Target, the UPF0235 protein I1E95_04230 from Synechococcales: MTASESIALWIQPRSRRNEVVGLRDDAVVIRLTAQPVEGAANEALQRFIAERLGVAASRVALVRGQSSRRKWIAVEGFSVDEVRCALLGLRGRQK

Starting design, a 75-residue minibinder: SRESRLYFLFLDEVAKYFDALENAKSQEEVKKAAEDFEKWYASAVKKFKGKTLKKVKGVRKELLAFVEERLRELQ

The site centres on a target strand running from Val60 to Arg64, with helical Ser58 and Arg59 before it and a loop from Gly65 to Ser67 after it. The target's N-terminal residues and the stretch around Glu76 complete the surface, which the binder meets with helices 1 and 3. Every structure here is computed, and every verdict on binding comes from a predicted interface rather than a measurement. Each trial changes the binder and is compared with the parent sequence, meaning the best design so far.

Trial 1 combines Phe18Lys and Glu62Leu. Phe18, in helix 1, rests on target Val63 and Arg64, while Glu62, in helix 3, touches target Met1 and hydrogen-bonds to target Ser4. The variant shows greatly reduced predicted binding. No reliable pose emerges. Losing either the ring or the hydrogen bonds could be responsible.

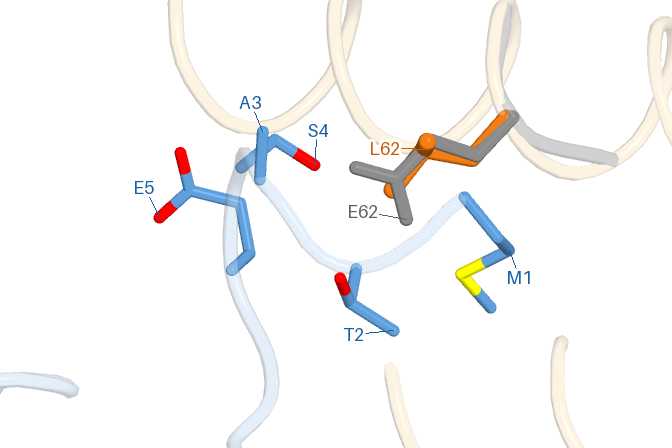
Glu62Leu on the parent's pose near target Met1 to Glu5, with the old side chain gray, the new one orange and target residues blue. These views use one predicted model apiece and draw its polar contacts as dashes; some don't hold up in repeat predictions, and the text doesn't count them.

Trial 2 makes Tyr7Asp in helix 1, where the tyrosine lies against target Glu5. With this change, predicted affinity falls. The new contacts are uncertain, but aspartate plausibly gives up packing surface while bringing a negative charge toward a glutamate.

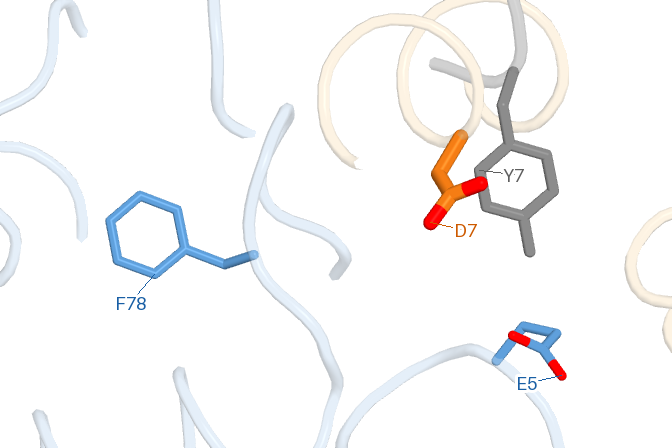
Tyr7Asp on the parent's pose, with target Glu5 and Phe78.

Trial 3 makes Glu62Pro, replacing the glutamate that bonds to both the backbone and the side chain of target Ser4. Once it is made, the binder is expected to grip far more loosely than the parent sequence. It cannot be placed with confidence. Proline cannot reproduce those bonds and may also distort helix 3.

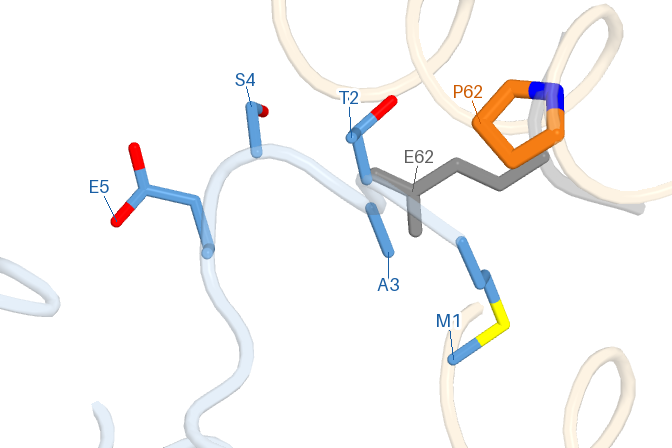
Glu62Pro beside target Met1 to Glu5.

Trial 4 pairs Glu62Thr, at the contact with target Ser4, with Phe66Trp, one helical turn along, where the ring leans on target Arg64. Following these changes, the binder is predicted to bind much more weakly. Its placement is unresolved. Threonine may be too short or tryptophan too bulky, and the pair cannot tell us which.

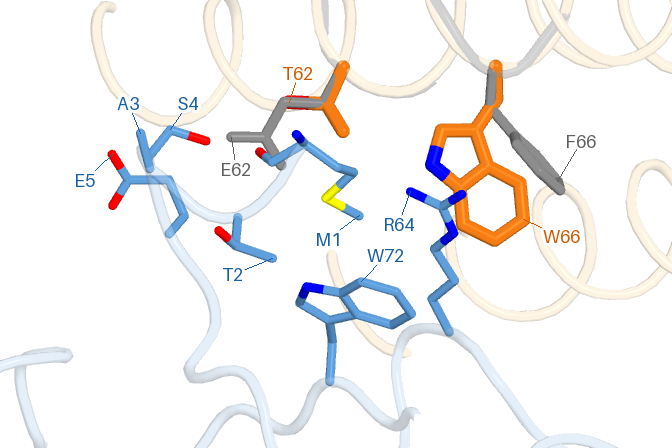
Glu62Thr and Phe66Trp on the parent's pose, with target Met1 to Glu5, Arg64 and Trp72.

Trial 5 makes Phe8Tyr in helix 1. Phe8 nestles among target Ser58, Arg59, Val60, Ala61 and Glu76. The computed call is far worse. There is no dependable structure to inspect, but the only addition is a hydroxyl, which suggests that this niche lacks the room or the bonding partner for one.

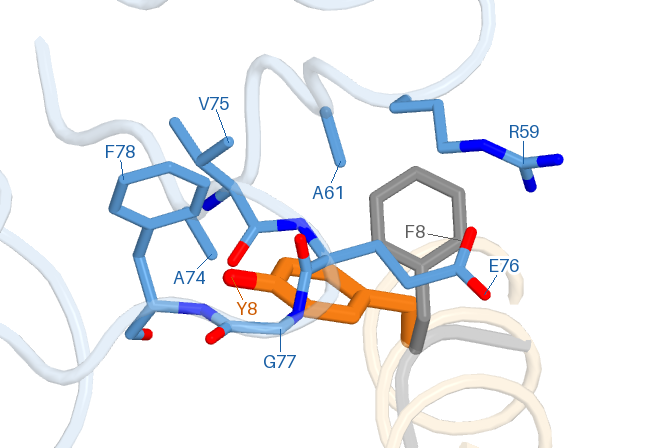
Phe8Tyr on the parent's pose, with target Arg59, Ala61 and Ala74 to Phe78.

Trial 6 combines Phe18Gly and Phe66Tyr. Both original rings touch target Arg64, and Phe18 also covers target Val63. Modelling suggests that the binder loses a great deal of affinity, and leaves its pose uncertain. Glycine removes packing surface and tends to destabilize helices, though the new hydroxyl at position 66 could also contribute.

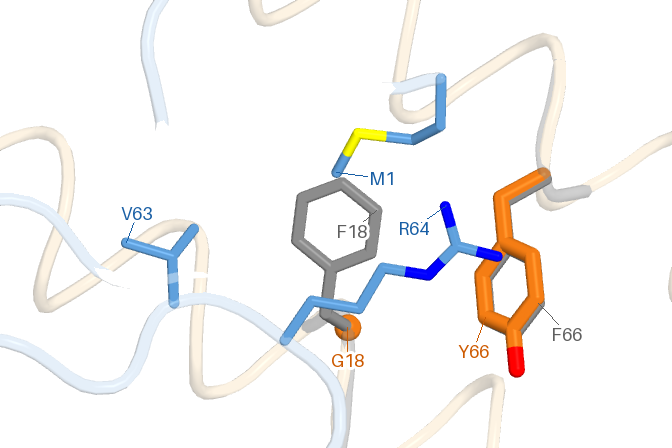
Phe18Gly and Phe66Tyr on the parent's pose, with target Met1, Val63 and Arg64.

Trial 7 combines Tyr7Phe, at the contact with target Glu5, and Phe18Tyr, at the contact with target Val63 and Arg64. The variant shows greatly improved predicted binding. Both rings keep their partners, and binder Glu22 gains a hydrogen bond to the backbone of target Gly65. Helix 1 may settle more favorably against that loop, but neither change can be credited alone. Both enter the parent sequence.

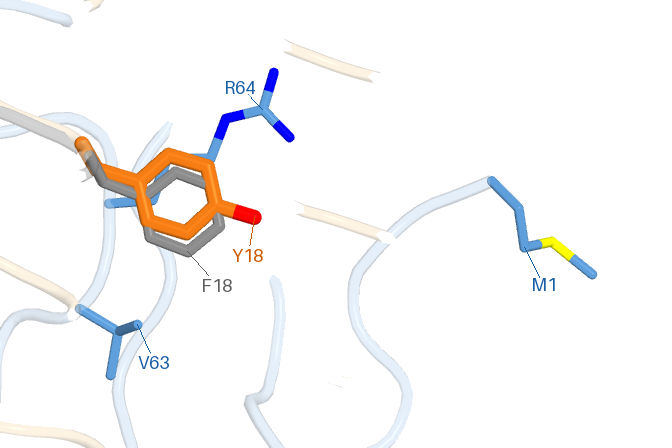
Phe18Tyr with target Met1, Val63 and Arg64.

Trial 8 makes Glu22Leu in helix 1, where the glutamate now hydrogen-bonds to the backbone of target Gly65 and Gln66. With leucine there, predicted affinity drops steeply, and no trustworthy pose remains. A hydrocarbon side chain cannot accept hydrogen bonds, so the loop probably loses its polar partner.

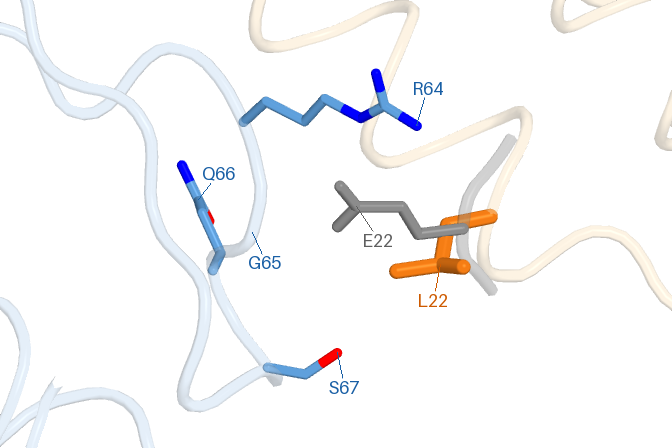
Glu22Leu beside target Arg64 to Ser67.

Trial 9 makes Lys55Phe and Phe66Glu, both in helix 3. Lys55 lies against target Glu5, and Phe66 against target Arg64. Once both are made, the expected grip is far looser than that of the parent sequence. The contacts cannot be assigned. Offering the arginine an opposite charge apparently does not make up for replacing the ring and the lysine together.

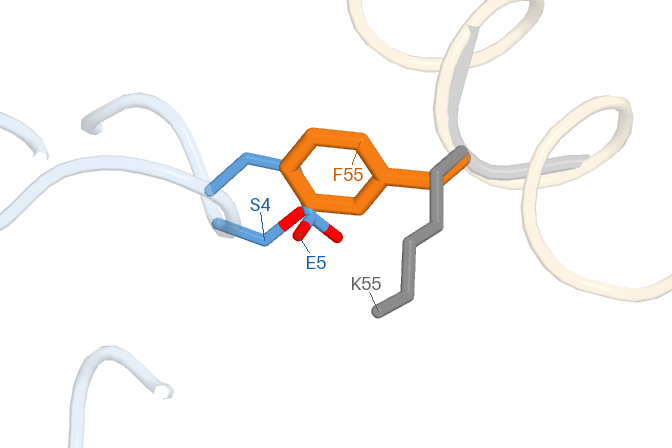
Lys55Phe on the parent's pose, with target Ser4 and Glu5.

Trial 10 pairs Glu22Arg with Phe66Thr, replacing the partner of the target's Gly65 and Gln66 backbone and a ring on target Arg64. Following these changes, modelled binding is much weaker, with no clear bound arrangement. Arginine donates hydrogen bonds where glutamate accepts them, and threonine offers little packing surface, so either could be at fault.

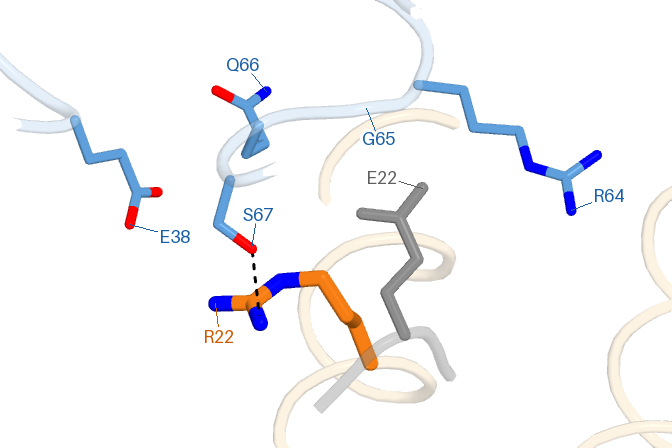
Glu22Arg with target Glu38 and Arg64 to Ser67.

Trial 11 combines Phe8Asp and Ala15Leu in helix 1. Phe8 now touches target Ser58 through Ala61, Val75 and Glu76, while Ala15 sits against target Val63. The predicted verdict is far worse, and the pose is unreliable. Burying a charge at position 8 is probably costly, and leucine might crowd the strand, though its own effect is unknown.

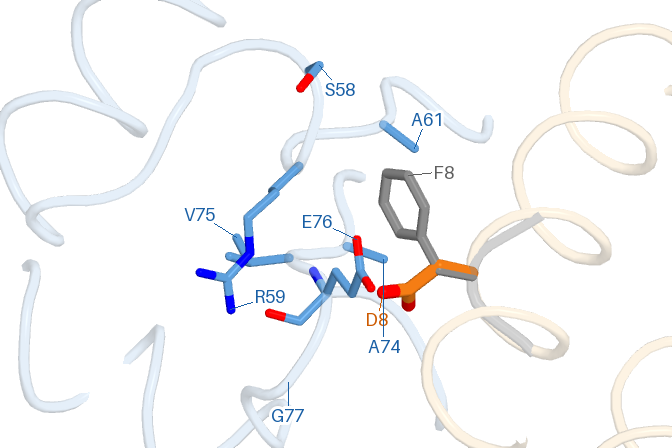
Phe8Asp on the parent's pose, with target Ser58, Arg59, Ala61 and Ala74 to Gly77.

Trial 12 makes Phe8Ile, exchanging the ring between target Ala61 and Glu76 for a branched hydrocarbon. Modelling suggests a large loss of affinity. Isoleucine touches target Ala61, Ala74, Val75 and Glu76, and binder Leu11 picks up target Val63, but position 8 no longer reaches target Ser58, Arg59 or Val60. Hydrophobicity alone seems insufficient without the ring's shape and reach.

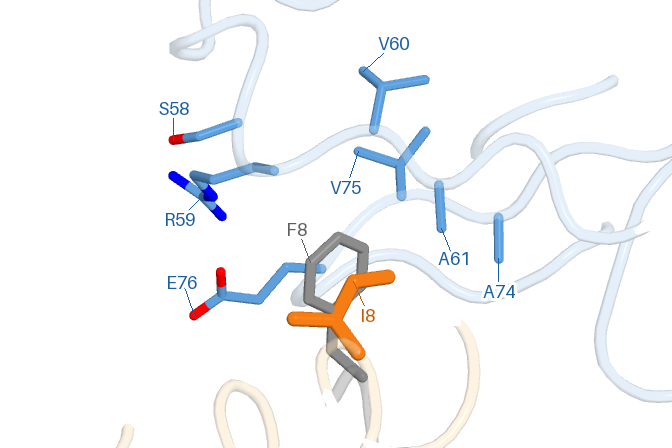
Phe8Ile among target Ser58 to Ala61 and Ala74 to Glu76.

Trial 13 makes Ser4Arg near the start of the binder's helix 1, where the serine only brushes target Glu76 and Gly77. The variant shows sharply reduced predicted binding. Arginine grazes target Gly77, while binder Glu62 gains contact with target Met1 and a hydrogen bond to the backbone of target Thr2. These contacts do not explain so large a loss.

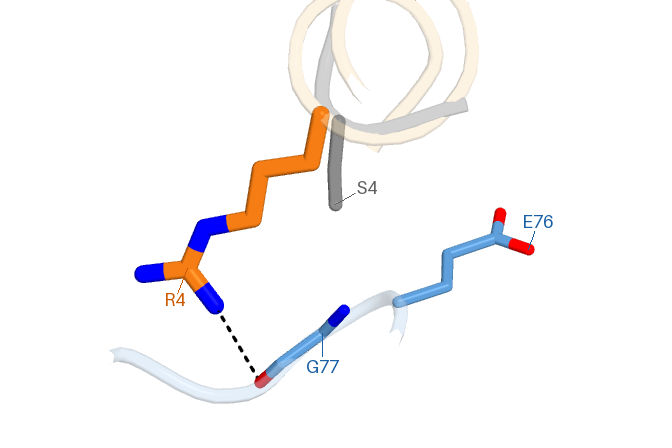
Ser4Arg beside target Glu76 and Gly77.

Trial 14 makes Phe8Asp alone, in the niche lined by target Val60, Ala61 and Val75. With this change, computed affinity falls a long way, and the binder finds no convincing placement. Aspartate thus does harm without Ala15Leu, probably because it is both too small and too polar for the niche.

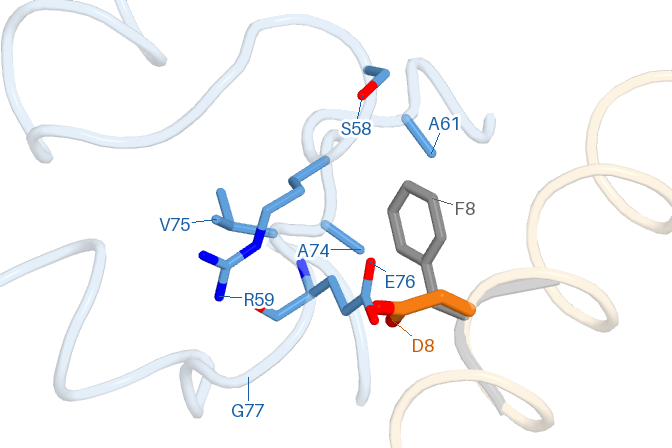
Phe8Asp laid onto the parent's pose among target Ser58, Arg59, Ala61 and Ala74 to Gly77.

Trial 15 makes Asp19Asn in helix 1. The aspartate rests on target Gln66, close to the like charge of target Glu38. Once the change is made, the binder is expected to grip more tightly than the parent sequence. Asparagine keeps the Gln66 contact, and its neutral amide likely relieves repulsion while preserving shape. The change is carried forward.

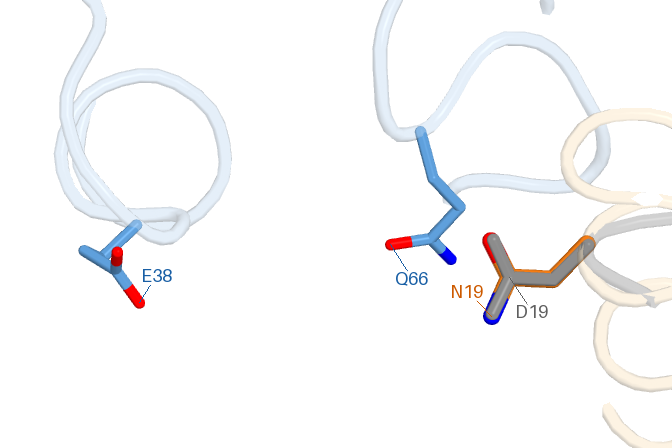
Asp19Asn with target Glu38 and Gln66.

Trial 16 makes Asp12Lys in helix 1, where the aspartate has only a glancing contact with target Ala61. Following this change, the binder is predicted to bind more strongly. Lysine merely skims target Ser58 and Ala61, so direct contacts do not account for the gain. This change is also kept.

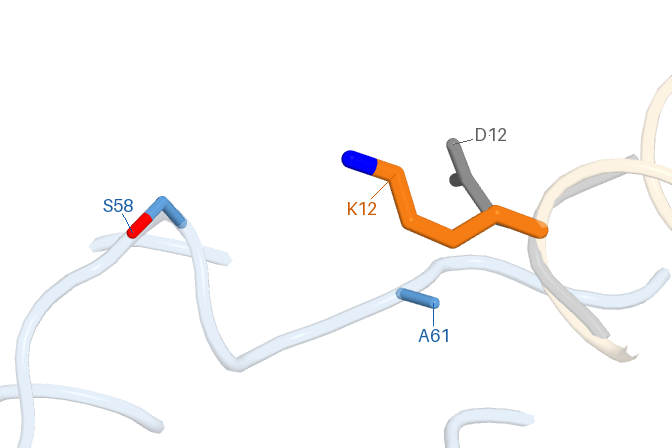
Asp12Lys with target Ser58 and Ala61.

The best design overall carries Tyr7Phe, Asp12Lys, Phe18Tyr and Asp19Asn. It ranks far above the start in predicted binding, and its interface is modelled with confidence.

Final sequence: SRESRLFFLFLKEVAKYYNALENAKSQEEVKKAAEDFEKWYASAVKKFKGKTLKKVKGVRKELLAFVEERLRELQ

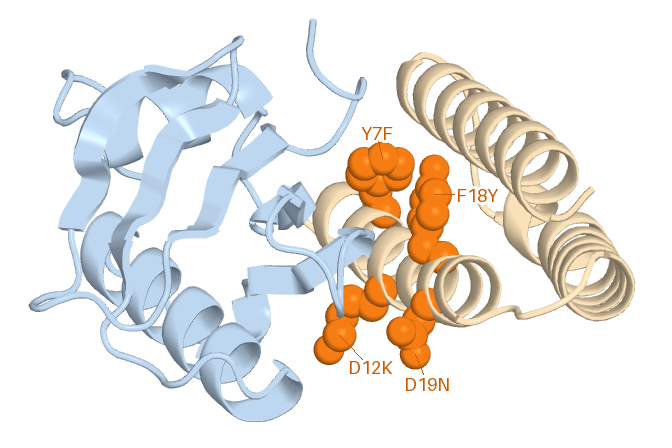
The final complex, with the target pale blue, the binder pale orange and side chains that differ from the start as orange spheres.

The predictions favor a binder whose helix 1 lays aromatic rings along the target's strand. Position 8 wants phenylalanine, since tyrosine, isoleucine and aspartate each fare far worse. Phe7 against target Glu5 and Tyr18 over target Val63 and Arg64 are favored as a pair. The best design also retains Ala15, Lys55 and Phe66, although none is varied alone.

Around those rings, the predictions favor Glu22 to accept hydrogen bonds from the target's Gly65 and Gln66 backbone, and Glu62 to engage target Ser4. They prefer neutral Asn19 near target Glu38, lysine over aspartate at position 12, and serine over arginine at binder position 4, which bonds to the backbone of target Gly77 in the final model. They argue against removing interface rings, replacing the hydrogen-bonding glutamates with leucine or proline, and placing aspartate beside the target's acidic side chains.